Building a helical minibinder against a Campylobacter showae receptor

The surface this binder covers is a run of β-strands and nearby loop residues, where aromatic and aliphatic side chains lie among polar and charged ones. It belongs to a TonB-dependent receptor domain-containing protein from Campylobacter showae, and the sequence shown may be just one domain. The binder has 69 residues and two helices.

Target sequence: MSFFSRQNVFDKLILSQSYAYVNATIKKGDNAGKEVPYVSKHKFIFGADYEIVSDLHLFADYKFYSKKKDLNYDDISSRSIVDVGVSYKFKNGFGITGGVKNLFNKKYYDYQGKNSQTGIYEYSPANERNYYVEFKYTY

Starting binder: DEDDEREEREAEEFLRRMKRLFDALFRALLREARRRGDREAIRNIRRQYAKQQETFRINEEAMRESFRQ

Co-folded model of the target and the binder:
């Protein structure tokens, strides 16, 4: 189930909102009826795009992912991530976008698992705050 | 159960936080439009604020329905 909305508040401001729900369950085997590991059931994305001056845009995304399960059905915590960026389009069709992903450096894990010998959890961290530049051409 | 209740509470807190941010944004936009005396902007911003509030209501209902299954 999913919903999406985009609204132009005035000439220069666009807001977007979306929600997605996924209920994935295992159908057969010893784990039948359990949720599929590593899937967040709930996802919200809120976006804003502001045209500062002609062809120059400032944008932000605020994303929420609900908790998910690891292979031992222990919780991998929920997370909220903020990305921000700036984009500019030149009249010749060339464009440049630059920004910061995970602006607040939220710590979270892509993977976790319990070591069967020690009983201690081991973790693979997700991306920390990072910076990017993207070049695009449209004609 | 307790895990489902915590997950719902976290999702609701996120939505409540976002609603507060958007309410503050629209209040600031209206304040500036009123300061300028721009009646067309005031009318449009009010319309868009009402649409944003309805969208939050729909998303909140969809999320709550997902927890009831």
């Amino acid at each position: 189930m999913s919903f999406f909305s985009r609204q132009n508040v005035f000439d220069k401001l666009i807001l977007s909102q979306s929600y997605a729900y996924v209920n994935a369950t295992i159908k057969k085997g010893d784990n039948a009826g359990k949720e599929v590991p590593y899937v967040s059931k709930h996802k919200f994305i809120f976006g804003a795009d502001y045209e500062i001056v002609s062809d120059l845009h400032l944008f932000a995304d605020y994303k929420f992912y609900s908790k998910k399960k690891d292979l031992n059905y222990d919780d991998i915590s929920s997370r909220s991530i903020v990305d921000v960026g700036v984009s500019y389009k030149f009249k010749n069709g060339f464009g440049i976008t630059g920004g910061v992903k995970n602006l607040f450096n939220k710590k979270y894990y892509d993977y976790q698992g319990k070591n069967s010998q020690t009983g201690i959890y081991e973790y693979s961290p997700a991306n920390e705050r990072n910076y990017y530049v993207e070049f695009k051409y449209t004609y | 159960d307790e895990d489902d209740e915590r997950e719902e509470r976290e999702a609701e807190e996120f939505l409540r936080r976002m609603k507060r941010l958007f309410d503050a944004l629209f209040r600031a936009l209206l304040r500036e439009a009123r300061r300028r005396g721009d009646r067309e902007a005031i009318r449009n911003i009010r319309r868009q604020y009402a649409k944003q509030q309805e969208t939050f209501r729909i998303n909140e209902e969809a999320m709550r329905e997902s927890f009831r299954q």

All structures here are computer predictions, and every outcome is calculated from the modelled interface rather than measured. Each step makes one substitution in the current lead, the best design so far.

1. The starting binder has no dependable placement on the target, so its T55, in helix 2, has no known partners. With T to N at position 55, is it predicted to bind more tightly or more loosely? Far more tightly, and this variant becomes the current lead. N55 rests against target F3 and S5. Its amide may suit a spot where a ring adjoins a hydroxyl, though these contacts hardly explain so large a change.

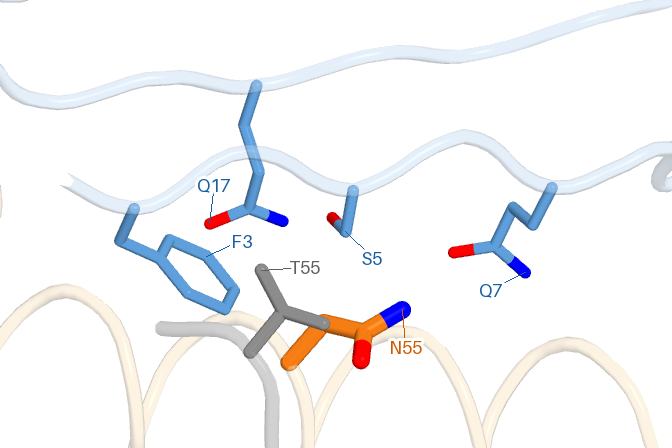
T to N at position 55 near target F3, S5, Q7 and Q17, with the old side chain gray, the new one orange and target residues blue. These views use one predicted model apiece and draw its polar contacts as dashes; the text counts only contacts that most of the models share.

2. Binder M18, in helix 1, lies against target F46 and Y62. What happens to predicted binding with M to N at position 18? It gets much weaker, and the lead stands. The binder no longer finds a reliable position. A short, polar amide is probably a poor replacement for a flexible, oily chain beside two aromatic rings.

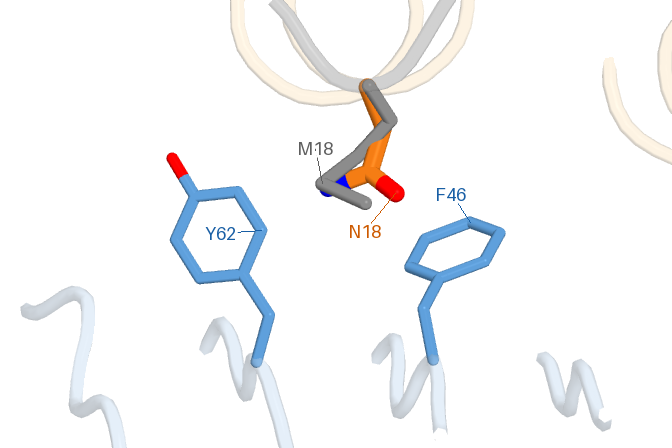
M to N at position 18, with target F46 and Y62.

3. In helix 2, binder M63 touches target Y19 and F44. After M to L at position 63, does the modelled binder hold on more or less avidly? Apparently neither, so M63 stays. Leucine keeps Y19 and trades F44 for H42, suggesting that either of these similarly sized hydrophobic residues can serve here.

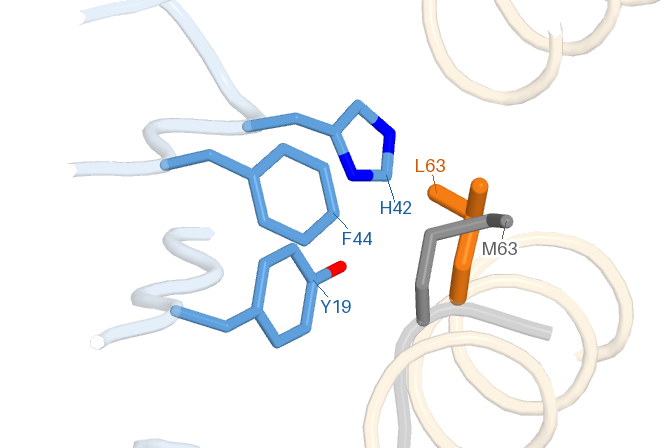
M to L at position 63, with target Y19, H42 and F44.

4. Binder A11, in helix 1, reaches only target F64. Should we expect tighter or looser binding from A to I at position 11? Much tighter, and the substitution joins N55 in the current lead. Isoleucine meets target H42, F44 and F64, probably filling space that a methyl group leaves empty. Elsewhere, binder A62 picks up target M1, while binder E7 and F14 lose contact with target S66 and K63, respectively.

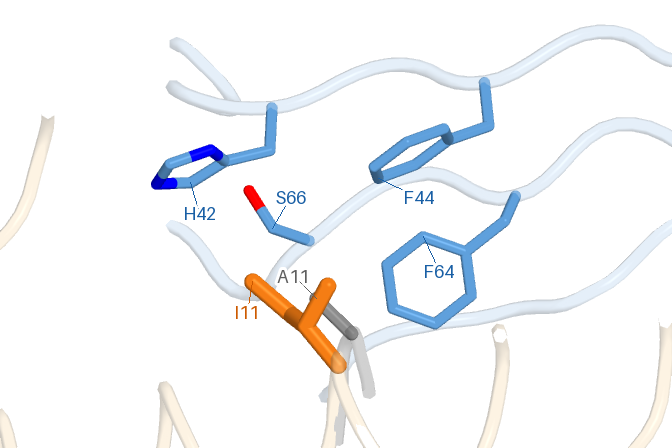
A to I at position 11, with target H42, F44, F64 and S66.

5. Binder Q48, in helix 2, hydrogen-bonds to target Q7 through both backbone and side chain, and touches N8 and V9. What does Q to R at position 48 do to computed binding? It weakens sharply, and Q48 remains. Arginine still touches N8 and V9 and bonds to the N8 backbone, but both Q7 bonds vanish, as does the bond from binder N44 to the target V9 backbone. A long, charged side chain may disturb the fit along this strand.

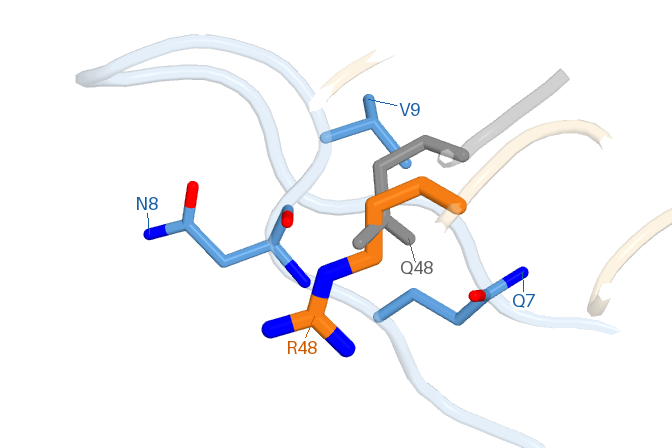
Q to R at position 48, with target Q7, N8 and V9.

6. Binder E7, early in helix 1, sits against target K67. After E to L at position 7, is the binder predicted to bind more or less avidly? Far less avidly, it seems, so the lead keeps E7. The leucine variant has no trustworthy docking position. Glutamate's negative charge plausibly complements the lysine, which a hydrocarbon cannot do.

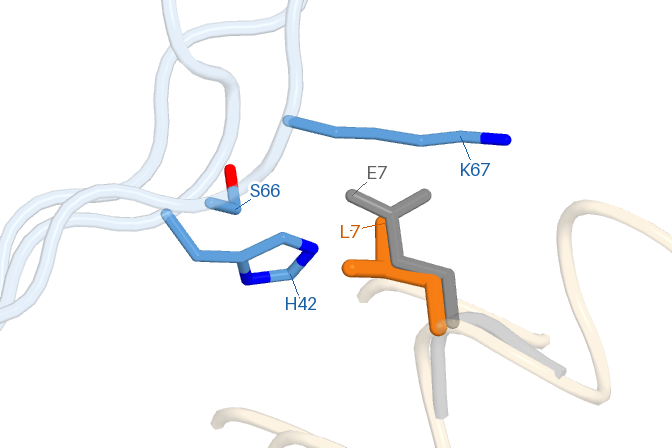
E to L at position 7, with target H42, S66 and K67.

7. Binder Q48 still bonds to target Q7 and touches N8 and V9. Would Q to K at position 48 make the modelled grip tighter or looser? Looser, and the lead is unchanged. Lysine only grazes target F10, D11 and L13. The N44 bond disappears again, and binder N55 and A62 lose target F3 and M1, respectively. Together with arginine, this suggests that long, positive side chains fit badly here.

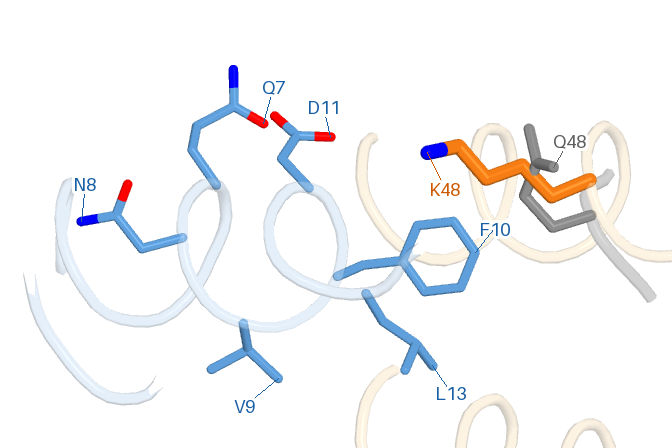
Q to K at position 48, with target Q7, N8, V9, F10, D11 and L13.

8. Binder I58, in helix 2, leans on target F3. What happens in the prediction if we go with I to M at position 58? Binding gets weaker, so I58 stays. Methionine also touches F3, but binder A62 loses target M1. The stiffer, branched isoleucine may support this end of the target strand better.

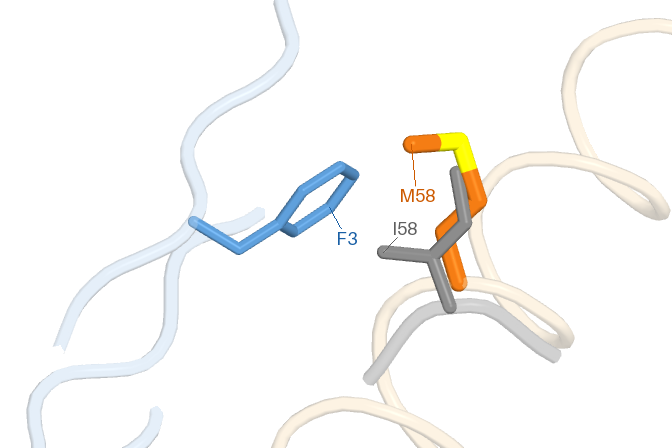
I to M at position 58, with target F3.

9. Binder I11 nestles among target H42, F44 and F64. After I to W at position 11, is computed binding more or less avid? Much less avid, and isoleucine is retained. The tryptophan variant fails to settle convincingly on the target. The space seems limited, with alanine underfilling it and a double ring too bulky for it.

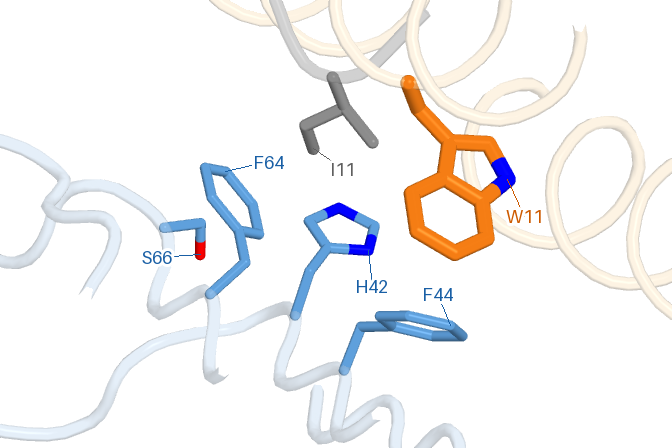
I to W at position 11, with target H42, F44, F64 and S66.

10. Binder F56, in helix 2, contacts target F46. Is F to L at position 56 expected to bind more tightly or more loosely than the current lead? More loosely, so F56 is kept. Leucine still reaches F46, and binder L21 even gains target Y62. The contacts do not explain the decline, though the larger ring may fill the space better.

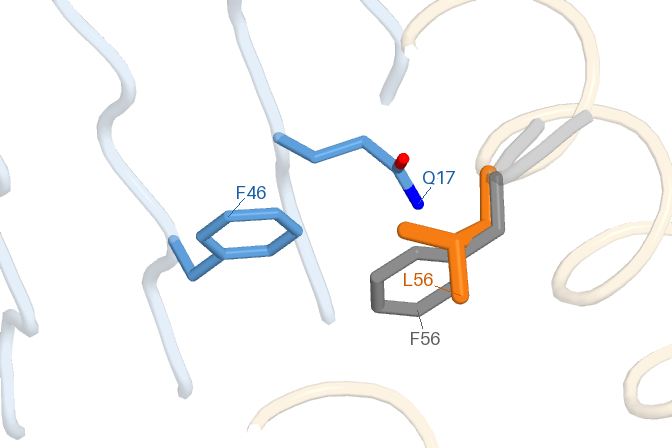
F to L at position 56, with target Q17 and F46.

11. Near the end of helix 2, binder S66 touches target Y21. What becomes of predicted binding with S to Q at position 66? It is roughly unchanged, and serine stays. Glutamine keeps Y21 and extends to H42, but extra contact at the fringe of the interface seems to add little.

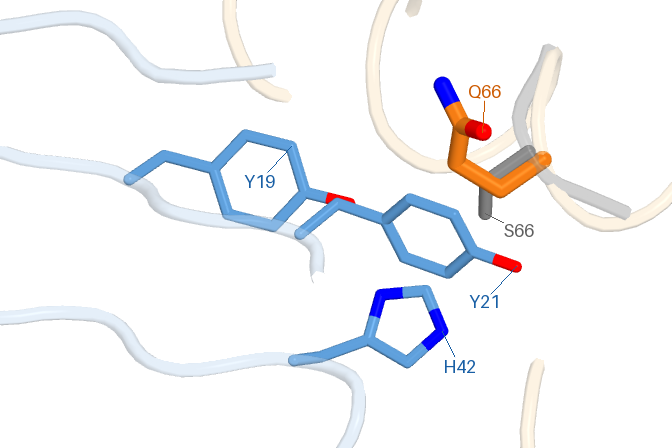
S to Q at position 66, with target Y19, Y21 and H42.

12. Binder N59, in helix 2, touches target F3 and hydrogen-bonds to Q17. After N to M at position 59, does the modelled binder bind more or less avidly? More avidly, and M59 joins N55 and I11 in the current lead. Methionine gives up the hydrogen bond but contacts target F3, Q17, Y19, F44 and F46, and binder M63 gains Y19. In such aromatic surroundings, a flexible nonpolar chain is probably worth more than one polar bond.

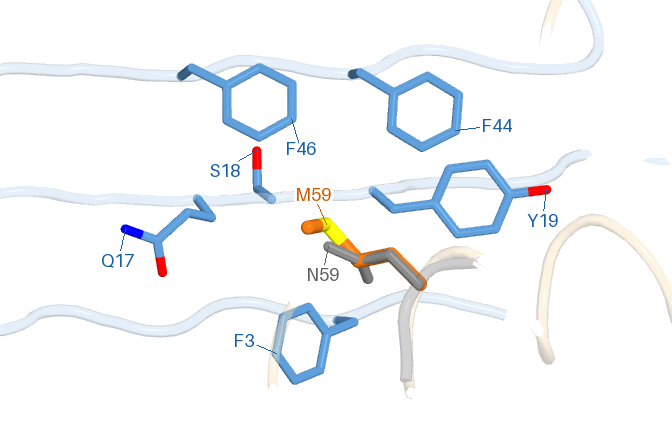
N to M at position 59, with target F3, Q17, S18, Y19, F44 and F46.

13. Binder L25, in helix 1, meets target L15. Does L to E at position 25 give tighter or looser predicted binding? Far looser, and the lead stands. The binder docks differently, with E25 making no lasting target contact. Burying a charge against leucine would be costly, which likely disfavors the previous arrangement.

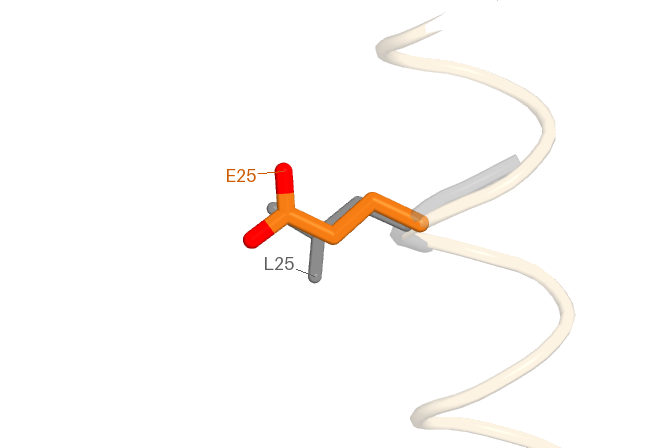
L to E at position 25, with the two binders superimposed and no target residue near enough to draw.

14. Binder M18 still lies against target F46 and Y62. What happens to computed binding with M to Q at position 18? It weakens, so methionine remains. The binder takes another position, where Q18 touches target N115 and hydrogen-bonds to S116. Glutamine is close to methionine in length, so the two amides tried here point to polarity as the likely problem.

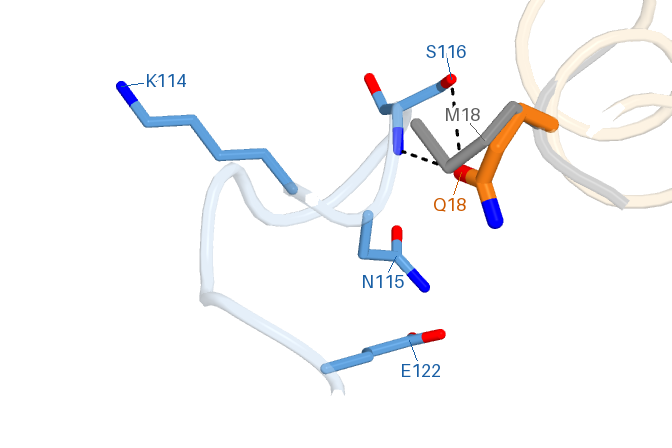
M to Q at position 18, with the two binders superimposed and target K114, N115, S116 and E122 shown.

15. Binder F67, late in helix 2, rests on target H42. After F to W at position 67, should we expect more or less avid binding? Less avid, it seems, and F67 is kept. Tryptophan only brushes H42, and binder M63 loses target F44. The larger ring may not seat properly, unsettling its neighbor too.

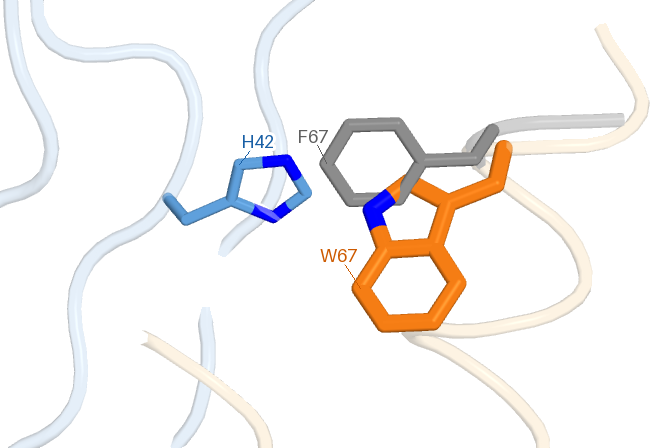
F to W at position 67, with target H42.

16. Binder S66 still has target Y21 as its partner. With S to F at position 66, is modelled binding tighter or looser? Neither, and the lead holds. Phenylalanine reaches target Y21, N23, K41 and H42, but binder M63 loses target F44, and binder R6 comes near the similarly positive target K67. These effects may cancel, or, as glutamine also suggests, the position may matter little.

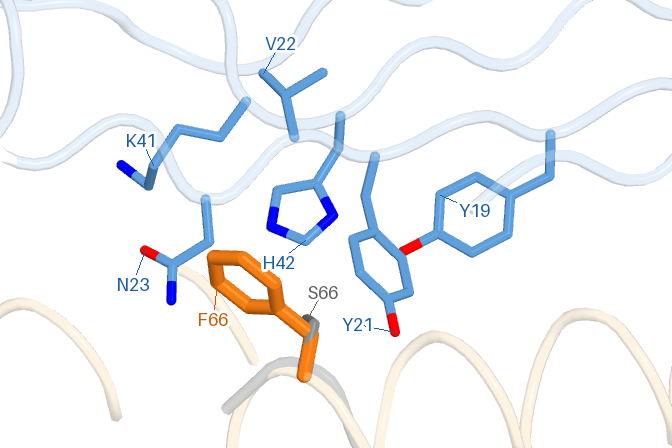
S to F at position 66, with target Y19, Y21, V22, N23, K41 and H42.

17. Binder A62, in helix 2, touches target M1 and Y19. What does A to L at position 62 do to predicted binding? Nothing much, so alanine stays. Leucine keeps both partners and adds target F3. There appears to be room for a larger residue, with little reward for using it.

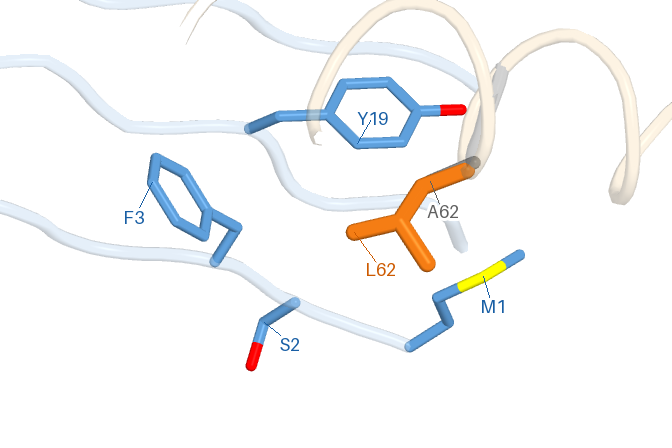
A to L at position 62, with target M1, S2, F3 and Y19.

18. Binder Q48 retains its bonds to target Q7 and its contacts with N8 and V9. After Q to A at position 48, is computed binding more or less avid? Apparently neither, and Q48 remains. Alanine preserves the backbone bond to Q7 and the V9 contact, while binder L29 gains target L13. The N44 bond is lost here too, so its loss alone is unlikely to explain the arginine and lysine results. Those variants both lack the backbone bond to Q7, which may matter more than the glutamine side chain.

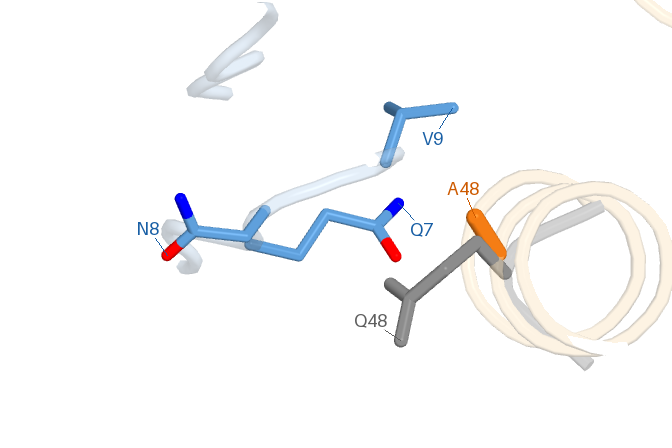
Q to A at position 48, with target Q7, N8 and V9.

The best design overall comes from step 12 and carries T to N at position 55, A to I at position 11 and N to M at position 59. It has a confidently modelled interface and is predicted to bind far better than the starting binder.

Final binder: DEDDEREEREIEEFLRRMKRLFDALFRALLREARRRGDREAIRNIRRQYAKQQENFRIMEEAMRESFRQ

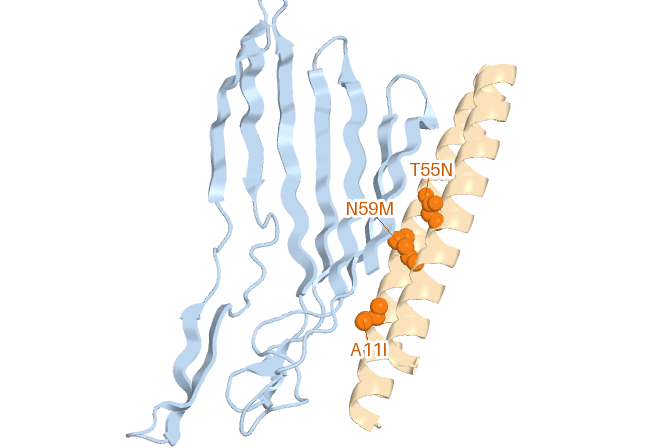
The final complex, with the target pale blue, the binder pale orange and the side chains that differ from the start as orange spheres.

What, then, does this target want from a binder? The predictions favor well-fitted hydrophobic cover for its aromatic patch of F3, Y19, F44, F46, Y62 and F64. On the binder, that means a medium, branched side chain at 11, methionine at 18 and 59, phenylalanine at 56 and isoleucine at 58. Binder L25 extends the cover to target L15, and F67 meets target H42. Binder F14, F22 and F26 also contribute hydrophobic contacts, though no step tests them.

Around that core, the predictions favor glutamate at binder position 7, beside target K67, and asparagine at 55, which in the final model hydrogen-bonds to target S5 and Q17. Position 48 accepts glutamine or alanine, both of which keep the backbone bond to target Q7. Positions 62, 63 and 66 tolerate the alternatives tried without clear gain.

The predictions argue against polar amides at 18, negative charge at 25, leucine at 7 or 56, long positive side chains at 48, and tryptophan at 11 or 67. Added contacts seem to pay when they fill gaps in the aromatic core, and much less at its edges.